The target is a response regulator receiver protein from Chloroflexota, possibly one domain of it, and the binder is a 91-residue minibinder.

Target sequence: MQYMTESMTETAQEQMWQSEPSTEELAAGAPQSAEDKTILIVEDDDYIGSMLVEALRQETPYRPLLVNDGMQALTLVKQVKPCLIITDYRLPLMNGIELYDRLHTLNELAETPTIMMSAYLPPQEEMRKRNLVALNKPFELDEFLDKVDSLLQC

Starting binder sequence: MSEAERLFERMLDVLEKIAAAKREGNEEEYRANTEELDRLAKEFERKFPDRDALLVFIYVALSLAHPDEAAAYIELFRELFERRMRREARR

This is the structural model for those sequences.
Amino acid sequence: MQYMTESMTETAQEQMWQSEPSTEELAAGAPQSAEDKTILIVEDDDYIGSMLVEALRQETPYRPLLVNDGMQALTLVKQVKPCLIITDYRLPLMNGIELYDRLHTLNELAETPTIMMSAYLPPQEEMRKRNLVALNKPFELDEFLDKVDSLLQC
Amino acid sequence: MSEAERLFERMLDVLEKIAAAKREGNEEEYRANTEELDRLAKEFERKFPDRDALLVFIYVALSLAHPDEAAAYIELFRELFERRMRREARR
Repeated sequence: MQYMTESMTETAQEQMWQSEPSTEELAAGAPQSAEDKTILIVEDDDYIGSMLVEALRQETPYRPLLVNDGMQALTLVKQVKPCLIITDYRLPLMNGIELYDRLHTLNELAETPTIMMSAYLPPQEEMRKRNLVALNKPFELDEFLDKVDSLLQC
Repeated sequence: MSEAERLFERMLDVLEKIAAAKREGNEEEYRANTEELDRLAKEFERKFPDRDALLVFIYVALSLAHPDEAAAYIELFRELFERRMRREARR
């Protein structure tokens, strides 16, 4: 009876959770230098973030780095200059527009392209002021990769 | 279609059923398909240990965490897996 549905369901979920890489493991091979070609992903959902990391690892030569909030992003960019920033609009503690503004006050990142993922577009005036590239949720893999390819500068 | 691809597609079908059952509150269908998924996942891990099981686990976790958006994420993950399989076949 130990192998009954209820036991297997809970065990399977626990094994899947335990075997899923953490944010730090997804950033394995931590930034080695500012010259490494990296893509910064700011996504508070580890599962969505892990999927995006795997897509970029599989489909691009760039190293994706995942952080779960804007403060982690602000800390990471002190050591790493990403070639592209991909951020969710809805983040804990600050939204993606506020994060964009804080990141782009840094001289090293002033020209770094940013994709903003959103199920609901920010006010059009806010987007126009900042020249952000939007990616509406839900999106298809080809749409995601095409936008990434179009914006990569380094 | 390879055995890995057929087994993966079966898992995706079951994941869609789990997400639907959760949205509808259908506990019987949820349990039945969760049990089937566990069986399929164990078979996949046993037969294909050198494949990236992380993608399978991420996919299952997405269906359980985001039932309302699961169909879109399932399709994105399906395409990513198919691209991986095509690359391995060309090796």

Everything below is computed, not measured: a model builds the structures, and its rating of each interface supplies the predictions of binding.

## His66→Tyr

I'm tempted to drop His66→Tyr, a mutation in a binder loop, from the panel. Would that mean missing a better binder than the starting design?

No, it is predicted to bind about the same, so the starting design remains the running best. His66 hydrogen-bonds to the target's Asp45 and packs against Asp45 and Ile48. Tyr66 does all of this too, which probably explains why so little changes.

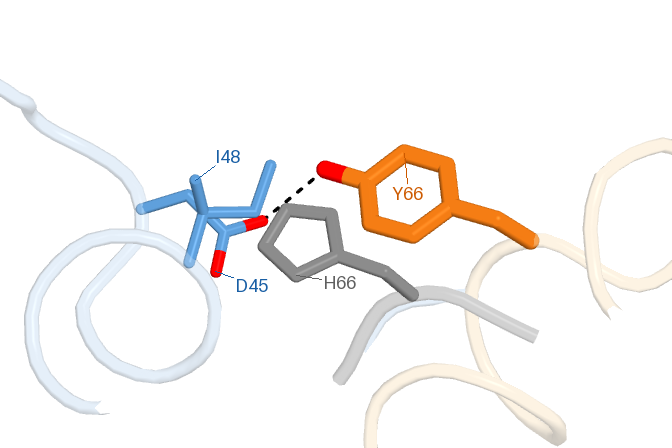
His66→Tyr, with the old side chain in gray, the new one in orange and the target's Asp45 and Ile48 in blue. Here and below, any dashes link polar atoms that lie close in one sampled model; the text follows the consensus of the predictions, so the two can differ.

## Ala32→Arg with Leu76→Phe

I'm deciding whether to order the variant with Ala32→Arg in helix 2 and Leu76→Phe in helix 4. Does it bind the target better or worse than the running best?

Better, and by a large margin, according to the prediction; both mutations are carried forward. Residue 32 has no steady target contact before or after. Leu76 packs on the target's Met51, Phe139 and Leu141, while Phe76 also reaches Ala55, Glu140 and Phe144. The larger aromatic ring likely fills this greasy pocket more fully, though the two mutations are not tested apart.

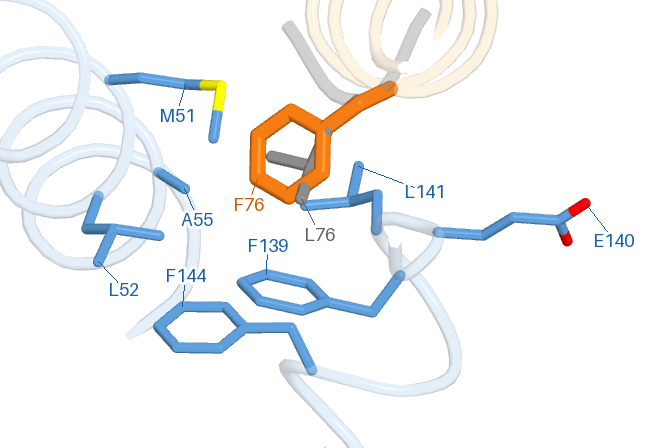
Leu76→Phe, with the target's Met51, Leu52, Ala55, Phe139, Glu140, Leu141 and Phe144.

## Leu37→Tyr with Phe76→Leu

Might the variant with Leu37→Tyr in helix 2 and Phe76→Leu in helix 4 be expected to bind the target more poorly?

Yes, much poorer binding is expected, and the running best keeps Leu37 and Phe76. Tyr37 still packs on the target's Met8, as Leu37 does. Leu76 gives up Ala55, Glu140 and Phe144, and the binder's Tyr73 loses Phe139. The smaller side chain at 76 is a plausible cause, but Leu37→Tyr may contribute.

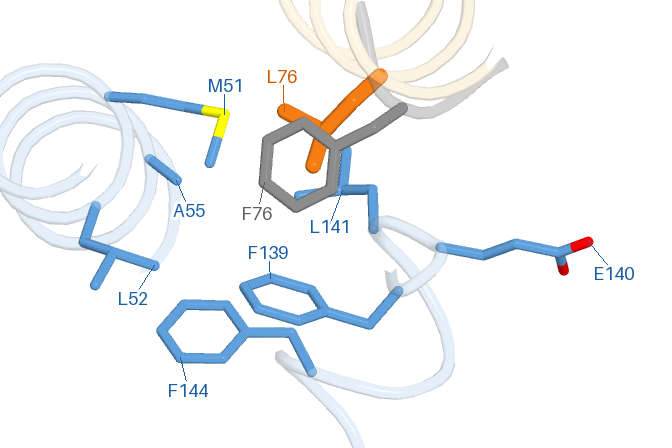
Phe76→Leu, with the target's Met51, Leu52, Ala55, Phe139, Glu140, Leu141 and Phe144.

## Arg31→Gln with Thr34→Leu

Could you be kind and say whether, after Arg31→Gln and Thr34→Leu in helix 2, the binder attaches to the target better than before?

Yes, it is predicted to attach far better, and both mutations join the running best. Arg31 has no steady target contact, whereas Gln31 packs on the target's Met1. Thr34 only grazes Thr5, and Leu34 packs firmly against it. Leucine's larger, greasier side chain may help here, but the pair shares the credit.

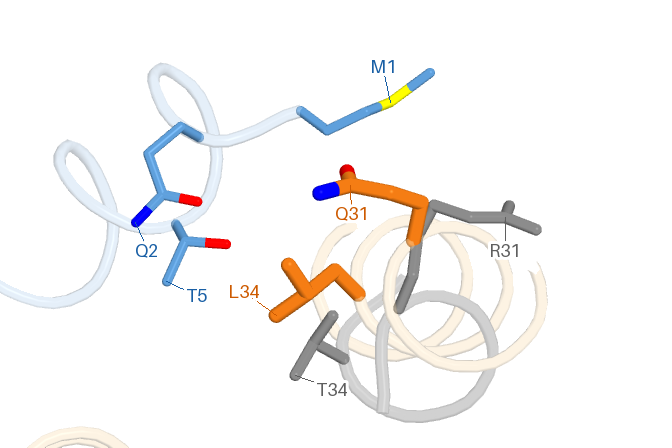
Thr34→Leu and Arg31→Gln, with the target's Met1, Gln2 and Thr5.

## Leu64→Ala with Leu80→Ala

I'm tempted to drop the variant with Leu64→Ala in helix 3 and Leu80→Ala in helix 4 from the panel. Would that mean missing a better binder?

No, drop it; predicted binding declines steeply, and both leucines stay. Leu64 packs on the target's Thr5, and Ala64 has no steady contact. Leu80 packs on Ala55, Gln58 and Leu141, and its backbone hydrogen-bonds to Gln58; Ala80 merely brushes Leu141. Alanine is probably too small to fill either place, though the two losses cannot be weighed separately.

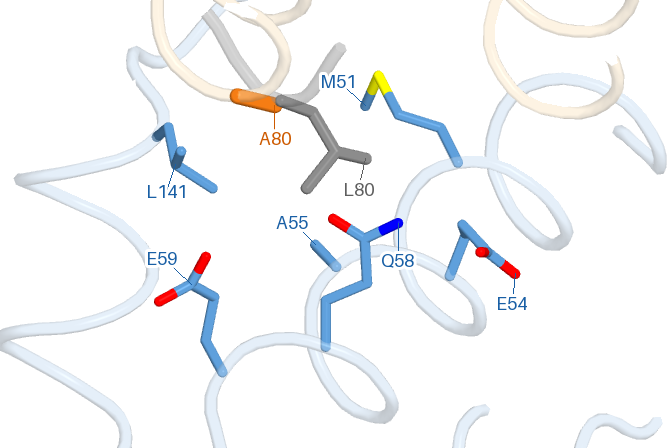
Leu80→Ala, with the target's Met51, Glu54, Ala55, Gln58, Glu59 and Leu141.

## His66→Tyr in the newer background

I'm deciding whether to order the His66→Tyr variant of the current binder. Does it bind the target better or worse than the running best?

Worse, by a wide margin in the prediction, so His66 stays. Both side chains hydrogen-bond to the target's Asp45, and Tyr66 also packs on Asp45 and Ile48. Meanwhile, the binder's Tyr73 loses Ile48 and Pro138. The bulkier Tyr66 may gain its contacts at Tyr73's expense, a cost not seen in the starting design.

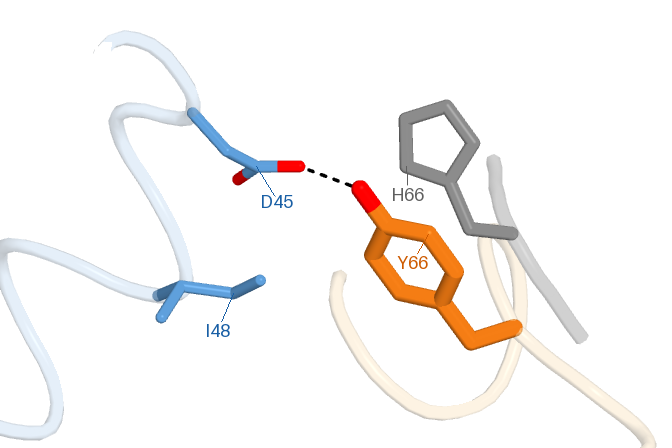
His66→Tyr in the newer background, with the target's Asp45 and Ile48.

## Arg84→Leu

Might the Arg84→Leu variant, changed in helix 4, be expected to bind the target more poorly?

No; it should bind better, and Leu84 is carried forward. Both side chains pack on the target's Gln58, and the binder's Leu54 loses its contact with Met16. In the running best, Arg84 has no salt bridge to the target, so an uncharged side chain may simply suit this spot better. As a single mutation, it earns the predicted gain alone.

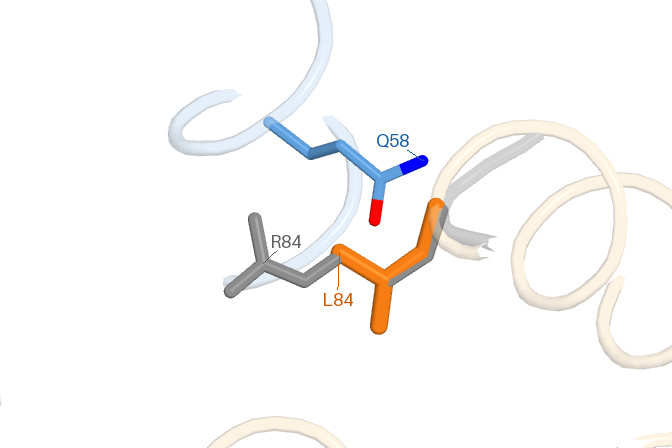
Arg84→Leu, with the target's Gln58.

## Ala41→Lys with Phe76→Tyr

Could you be kind and say whether, after Ala41→Lys in helix 2 and Phe76→Tyr in helix 4, the binder attaches to the target better than before?

No, it is predicted to attach far less well, and Ala41 and Phe76 remain. Ala41 packs on the target's Met8, and Phe76 sits among Met51, Leu52, Ala55, Phe139, Glu140, Leu141 and Phe144. The variant's modelled pose is too uncertain to give new contacts. Adding charge and polarity to greasy surroundings may be the trouble, with the blame unassigned between the two.

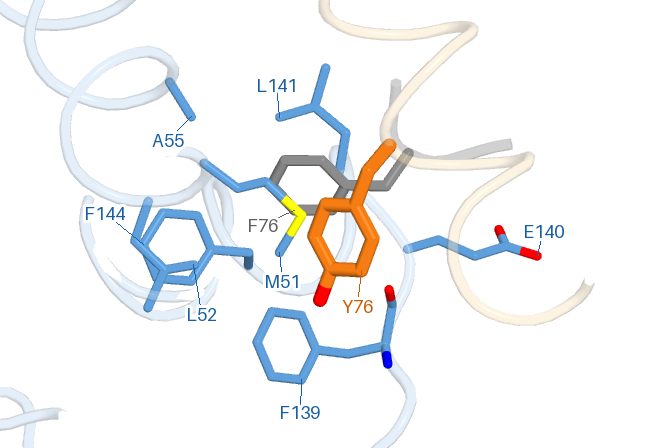
Phe76→Tyr, laid onto the earlier design's pose, with the target's Met51, Leu52, Ala55, Phe139, Glu140, Leu141 and Phe144.

## Arg51→Gly with Arg87→Lys

I'm tempted to drop the variant with Arg51→Gly in helix 3 and Arg87→Lys in helix 4 from the panel. Would that mean missing a better binder?

No, drop it; binding is predicted to decline, and both arginines stay. Residue 51 has no steady target contact either way. Arg87 and Lys87 both hydrogen-bond to the backbone of the target's Gln58 and form a salt bridge with Glu59, but only Arg87 also packs on Gln58. That lost packing may matter, though Arg51→Gly could share the blame.

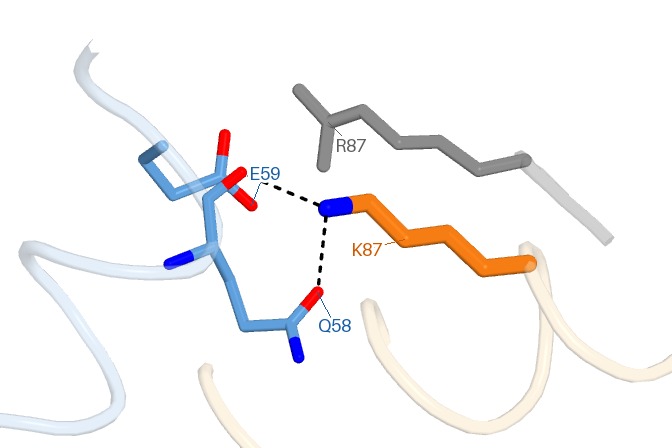
Arg87→Lys, with the target's Gln58 and Glu59.

## Leu62→Val with Tyr73→Thr

I'm deciding whether to order the variant with Leu62→Val in helix 3 and Tyr73→Thr in helix 4. Does it bind the target better or worse than the running best?

Worse; predicted binding drops sharply, and the running best is unchanged. Leu62 packs on the target's Tyr47 and Ile48, while Val62 keeps only Tyr47. Tyr73 packs on Ile48, Met51, Pro138 and Phe139, while Thr73 hardly touches Met51. Both replacements are smaller, which fits the lost contact, but their effects are not separated.

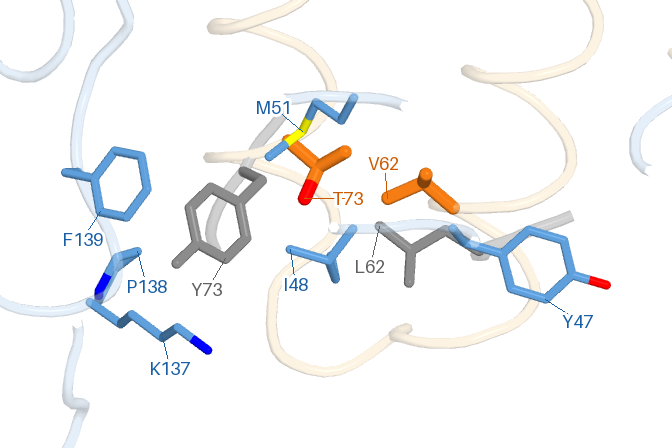
Tyr73→Thr and Leu62→Val, with the target's Tyr47, Ile48, Met51, Lys137, Pro138 and Phe139.

## Tyr73→Met with Arg83→Tyr

Might the variant with Tyr73→Met and Arg83→Tyr, both in helix 4, be expected to bind the target more poorly?

Yes, much poorer binding is expected, so Tyr73 and Arg83 stay. Tyr73 covers the target's Ile48, Met51, Pro138 and Phe139. Arg83 forms salt bridges with Glu59 and Asp142 and packs on Leu141. No reliable pose emerges for the variant, but tyrosine lacks the positive charge needed for those salt bridges. How much each mutation costs is unknown.

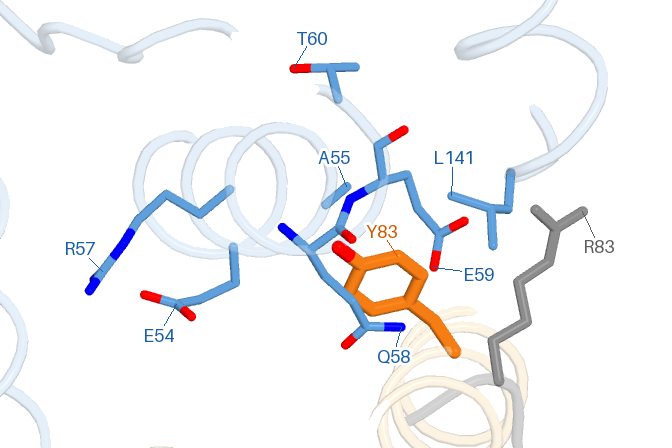
Arg83→Tyr, laid onto the earlier design's pose, with the target's Glu54, Ala55, Arg57, Gln58, Glu59, Thr60 and Leu141.

## Asp38→Leu with Phe57→Tyr

Could you be kind and say whether, after Asp38→Leu in helix 2 and Phe57→Tyr in helix 3, the binder attaches to the target better than before?

No, it is predicted to attach far less well, and neither mutation is kept. The modelled pose shifts. Asp38 packs on the target's Met4, whereas Leu38 only skims Ala12; Phe57 packs on Thr11, whereas Tyr57 packs on Met16. The binder's Ala41 loses Met8 and its Leu54 loses Gln15. The contacts don't reveal which mutation causes the shift.

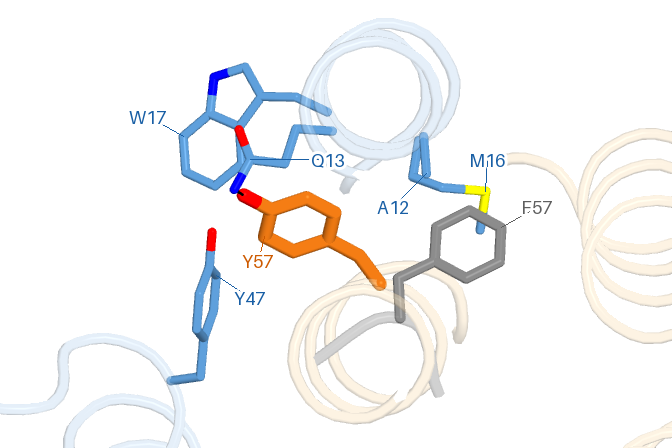
Phe57→Tyr, with the old binder laid onto the new pose, and the target's Ala12, Gln13, Met16, Trp17 and Tyr47.

## Asp38→Leu with Leu54→Tyr

I'm tempted to drop the variant with Asp38→Leu in helix 2 and Leu54→Tyr in helix 3 from the panel. Would that mean missing a better binder?

No, drop it; predicted binding declines greatly, and Asp38 and Leu54 stay. Asp38 packs on the target's Met4, and Leu54 on Gln15 and Glu54. The variant's pose is not dependable enough to show what replaces these contacts. Tyrosine may be too bulky at 54, but Asp38→Leu is an equally open suspect.

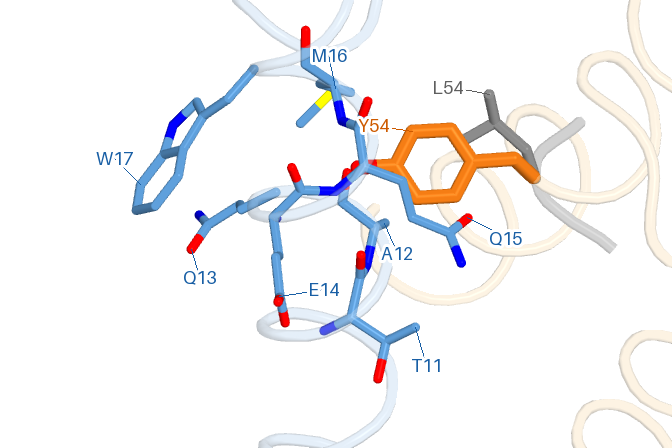
Leu54→Tyr, laid onto the earlier design's pose, with the target's Thr11, Ala12, Gln13, Glu14, Gln15, Met16 and Trp17.

## Tyr30→Phe

I'm deciding whether to order the Tyr30→Phe variant of this binder, changed in helix 2. Does it bind the target better or worse than the running best?

Worse; binding is predicted to drop sharply, and Tyr30 stays. The mutation removes only a hydroxyl group, and neither side chain has a steady target contact. The contacts therefore leave this large predicted loss unexplained.

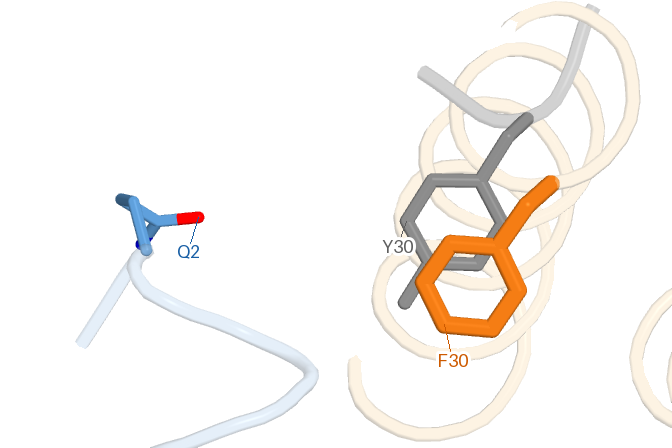
Tyr30→Phe, with the target's Gln2.

## Arg51→Gln with Arg83→Ile

Might the variant with Arg51→Gln in helix 3 and Arg83→Ile in helix 4 be expected to bind the target more poorly?

Yes, far poorer binding is expected, and both arginines remain. Residue 51 again lacks a steady target contact. Arg83 has salt bridges with the target's Glu59 and Asp142 and packs on Leu141; Ile83 packs only on Glu59. Leu80's backbone hydrogen bond to Gln58 also disappears. Losing the positive charge beside two acids is a likely contributor, though not an isolated one.

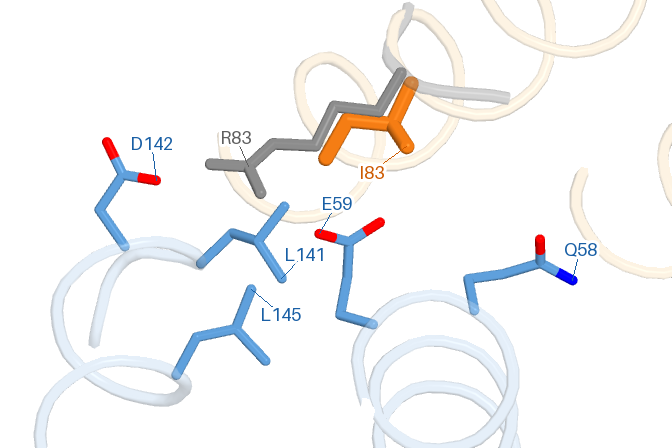
Arg83→Ile, with the target's Gln58, Glu59, Leu141, Asp142 and Leu145.

## Leu62→Arg

Could you be kind and say whether, after Leu62→Arg in helix 3, the binder attaches to the target better than before?

No, it is predicted to attach far less well, and Leu62 stays. Leu62 packs on the target's Tyr47 and Ile48. With Arg62 the modelled pose shifts, and the new side chain has only fleeting contact with Thr9 and Gln13. The binder's Asp38 loses Met4, and Leu54 loses Gln15 and Glu54. A charged side chain probably fits poorly where leucine makes greasy contacts.

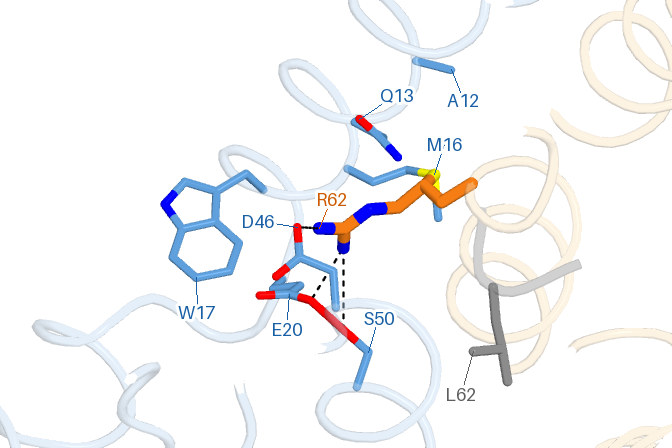
Leu62→Arg, with the old binder laid onto the new pose, and the target's Ala12, Gln13, Met16, Trp17, Glu20, Asp46 and Ser50.

## Leu54→Gln with Arg87→Tyr

I'm tempted to drop the variant with Leu54→Gln in helix 3 and Arg87→Tyr in helix 4 from the panel. Would that mean missing a better binder?

No, drop it; predicted binding declines severely, and the running best stands. Leu54 packs on the target's Gln15 and Glu54. Arg87 hydrogen-bonds to Gln58's backbone, packs on Gln58 and forms a salt bridge with Glu59. The variant's pose is too unsure to read, but tyrosine cannot replace arginine's positive charge beside Glu59. The share due to Leu54→Gln is unknown.

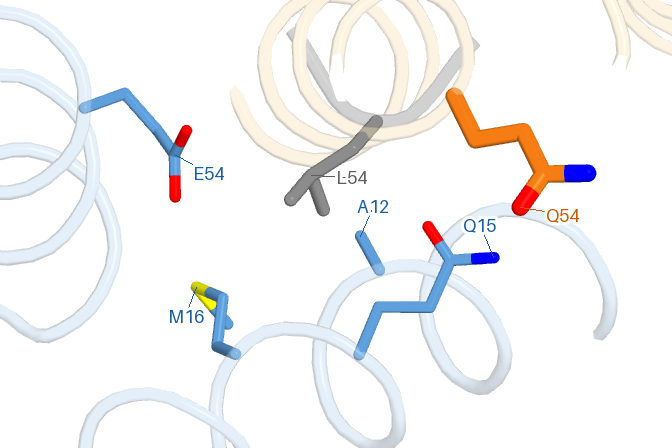
Leu54→Gln, laid onto the earlier design's pose, with the target's Ala12, Gln15, Met16 and Glu54.

## The best design overall

Which design comes out on top?

It is the one carrying Arg31→Gln, Ala32→Arg, Thr34→Leu, Leu76→Phe and Arg84→Leu, predicted to bind far better than the starting design.

Final binder sequence: MSEAERLFERMLDVLEKIAAAKREGNEEEYQRNLEELDRLAKEFERKFPDRDALLVFIYVALSLAHPDEAAAYIEFFRELFERLMRREARR

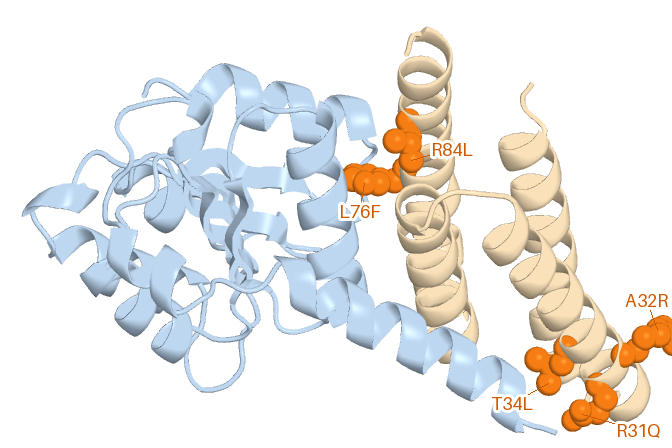
The whole final complex, with the target in pale blue, the binder in pale orange and the side chains that differ from the start as orange spheres.

## What this target wants from a binder

Which positions carry the interface, and what does each need?

The predictions favor a greasy, aromatic center. Phe76 fills the pocket around the target's Met51, Ala55, Phe139, Leu141 and Phe144; designs with leucine or tyrosine there fare worse, always alongside another mutation. Tyr73 beside it seems to need its broad ring, since the threonine and methionine variants both fall, again in pairs. Leu62 should stay greasy: arginine alone is costly, and valine does poorly in a pair. Leu80 appears to need more bulk than alanine.

What belongs at the edges?

Positive charge suits the acids Glu59 and Asp142, so the predictions favor arginine at 83 and 87, though every test there includes a second mutation. At 84, where the running best has no salt bridge, leucine alone improves on arginine. Leucine at 34 looks favorable against Thr5, with credit shared with Gln31.

What is best avoided?

Avoid shrinking or charging the greasy contacts, and avoid swapping the arginines that face acids for uncharged side chains. Leave Leu54 alone too, as tyrosine and glutamine both accompany large predicted losses. Keep His66, because tyrosine is neutral in the starting design but harmful once the neighboring contacts change. Keep Tyr30 as well, even though its contacts don't say why.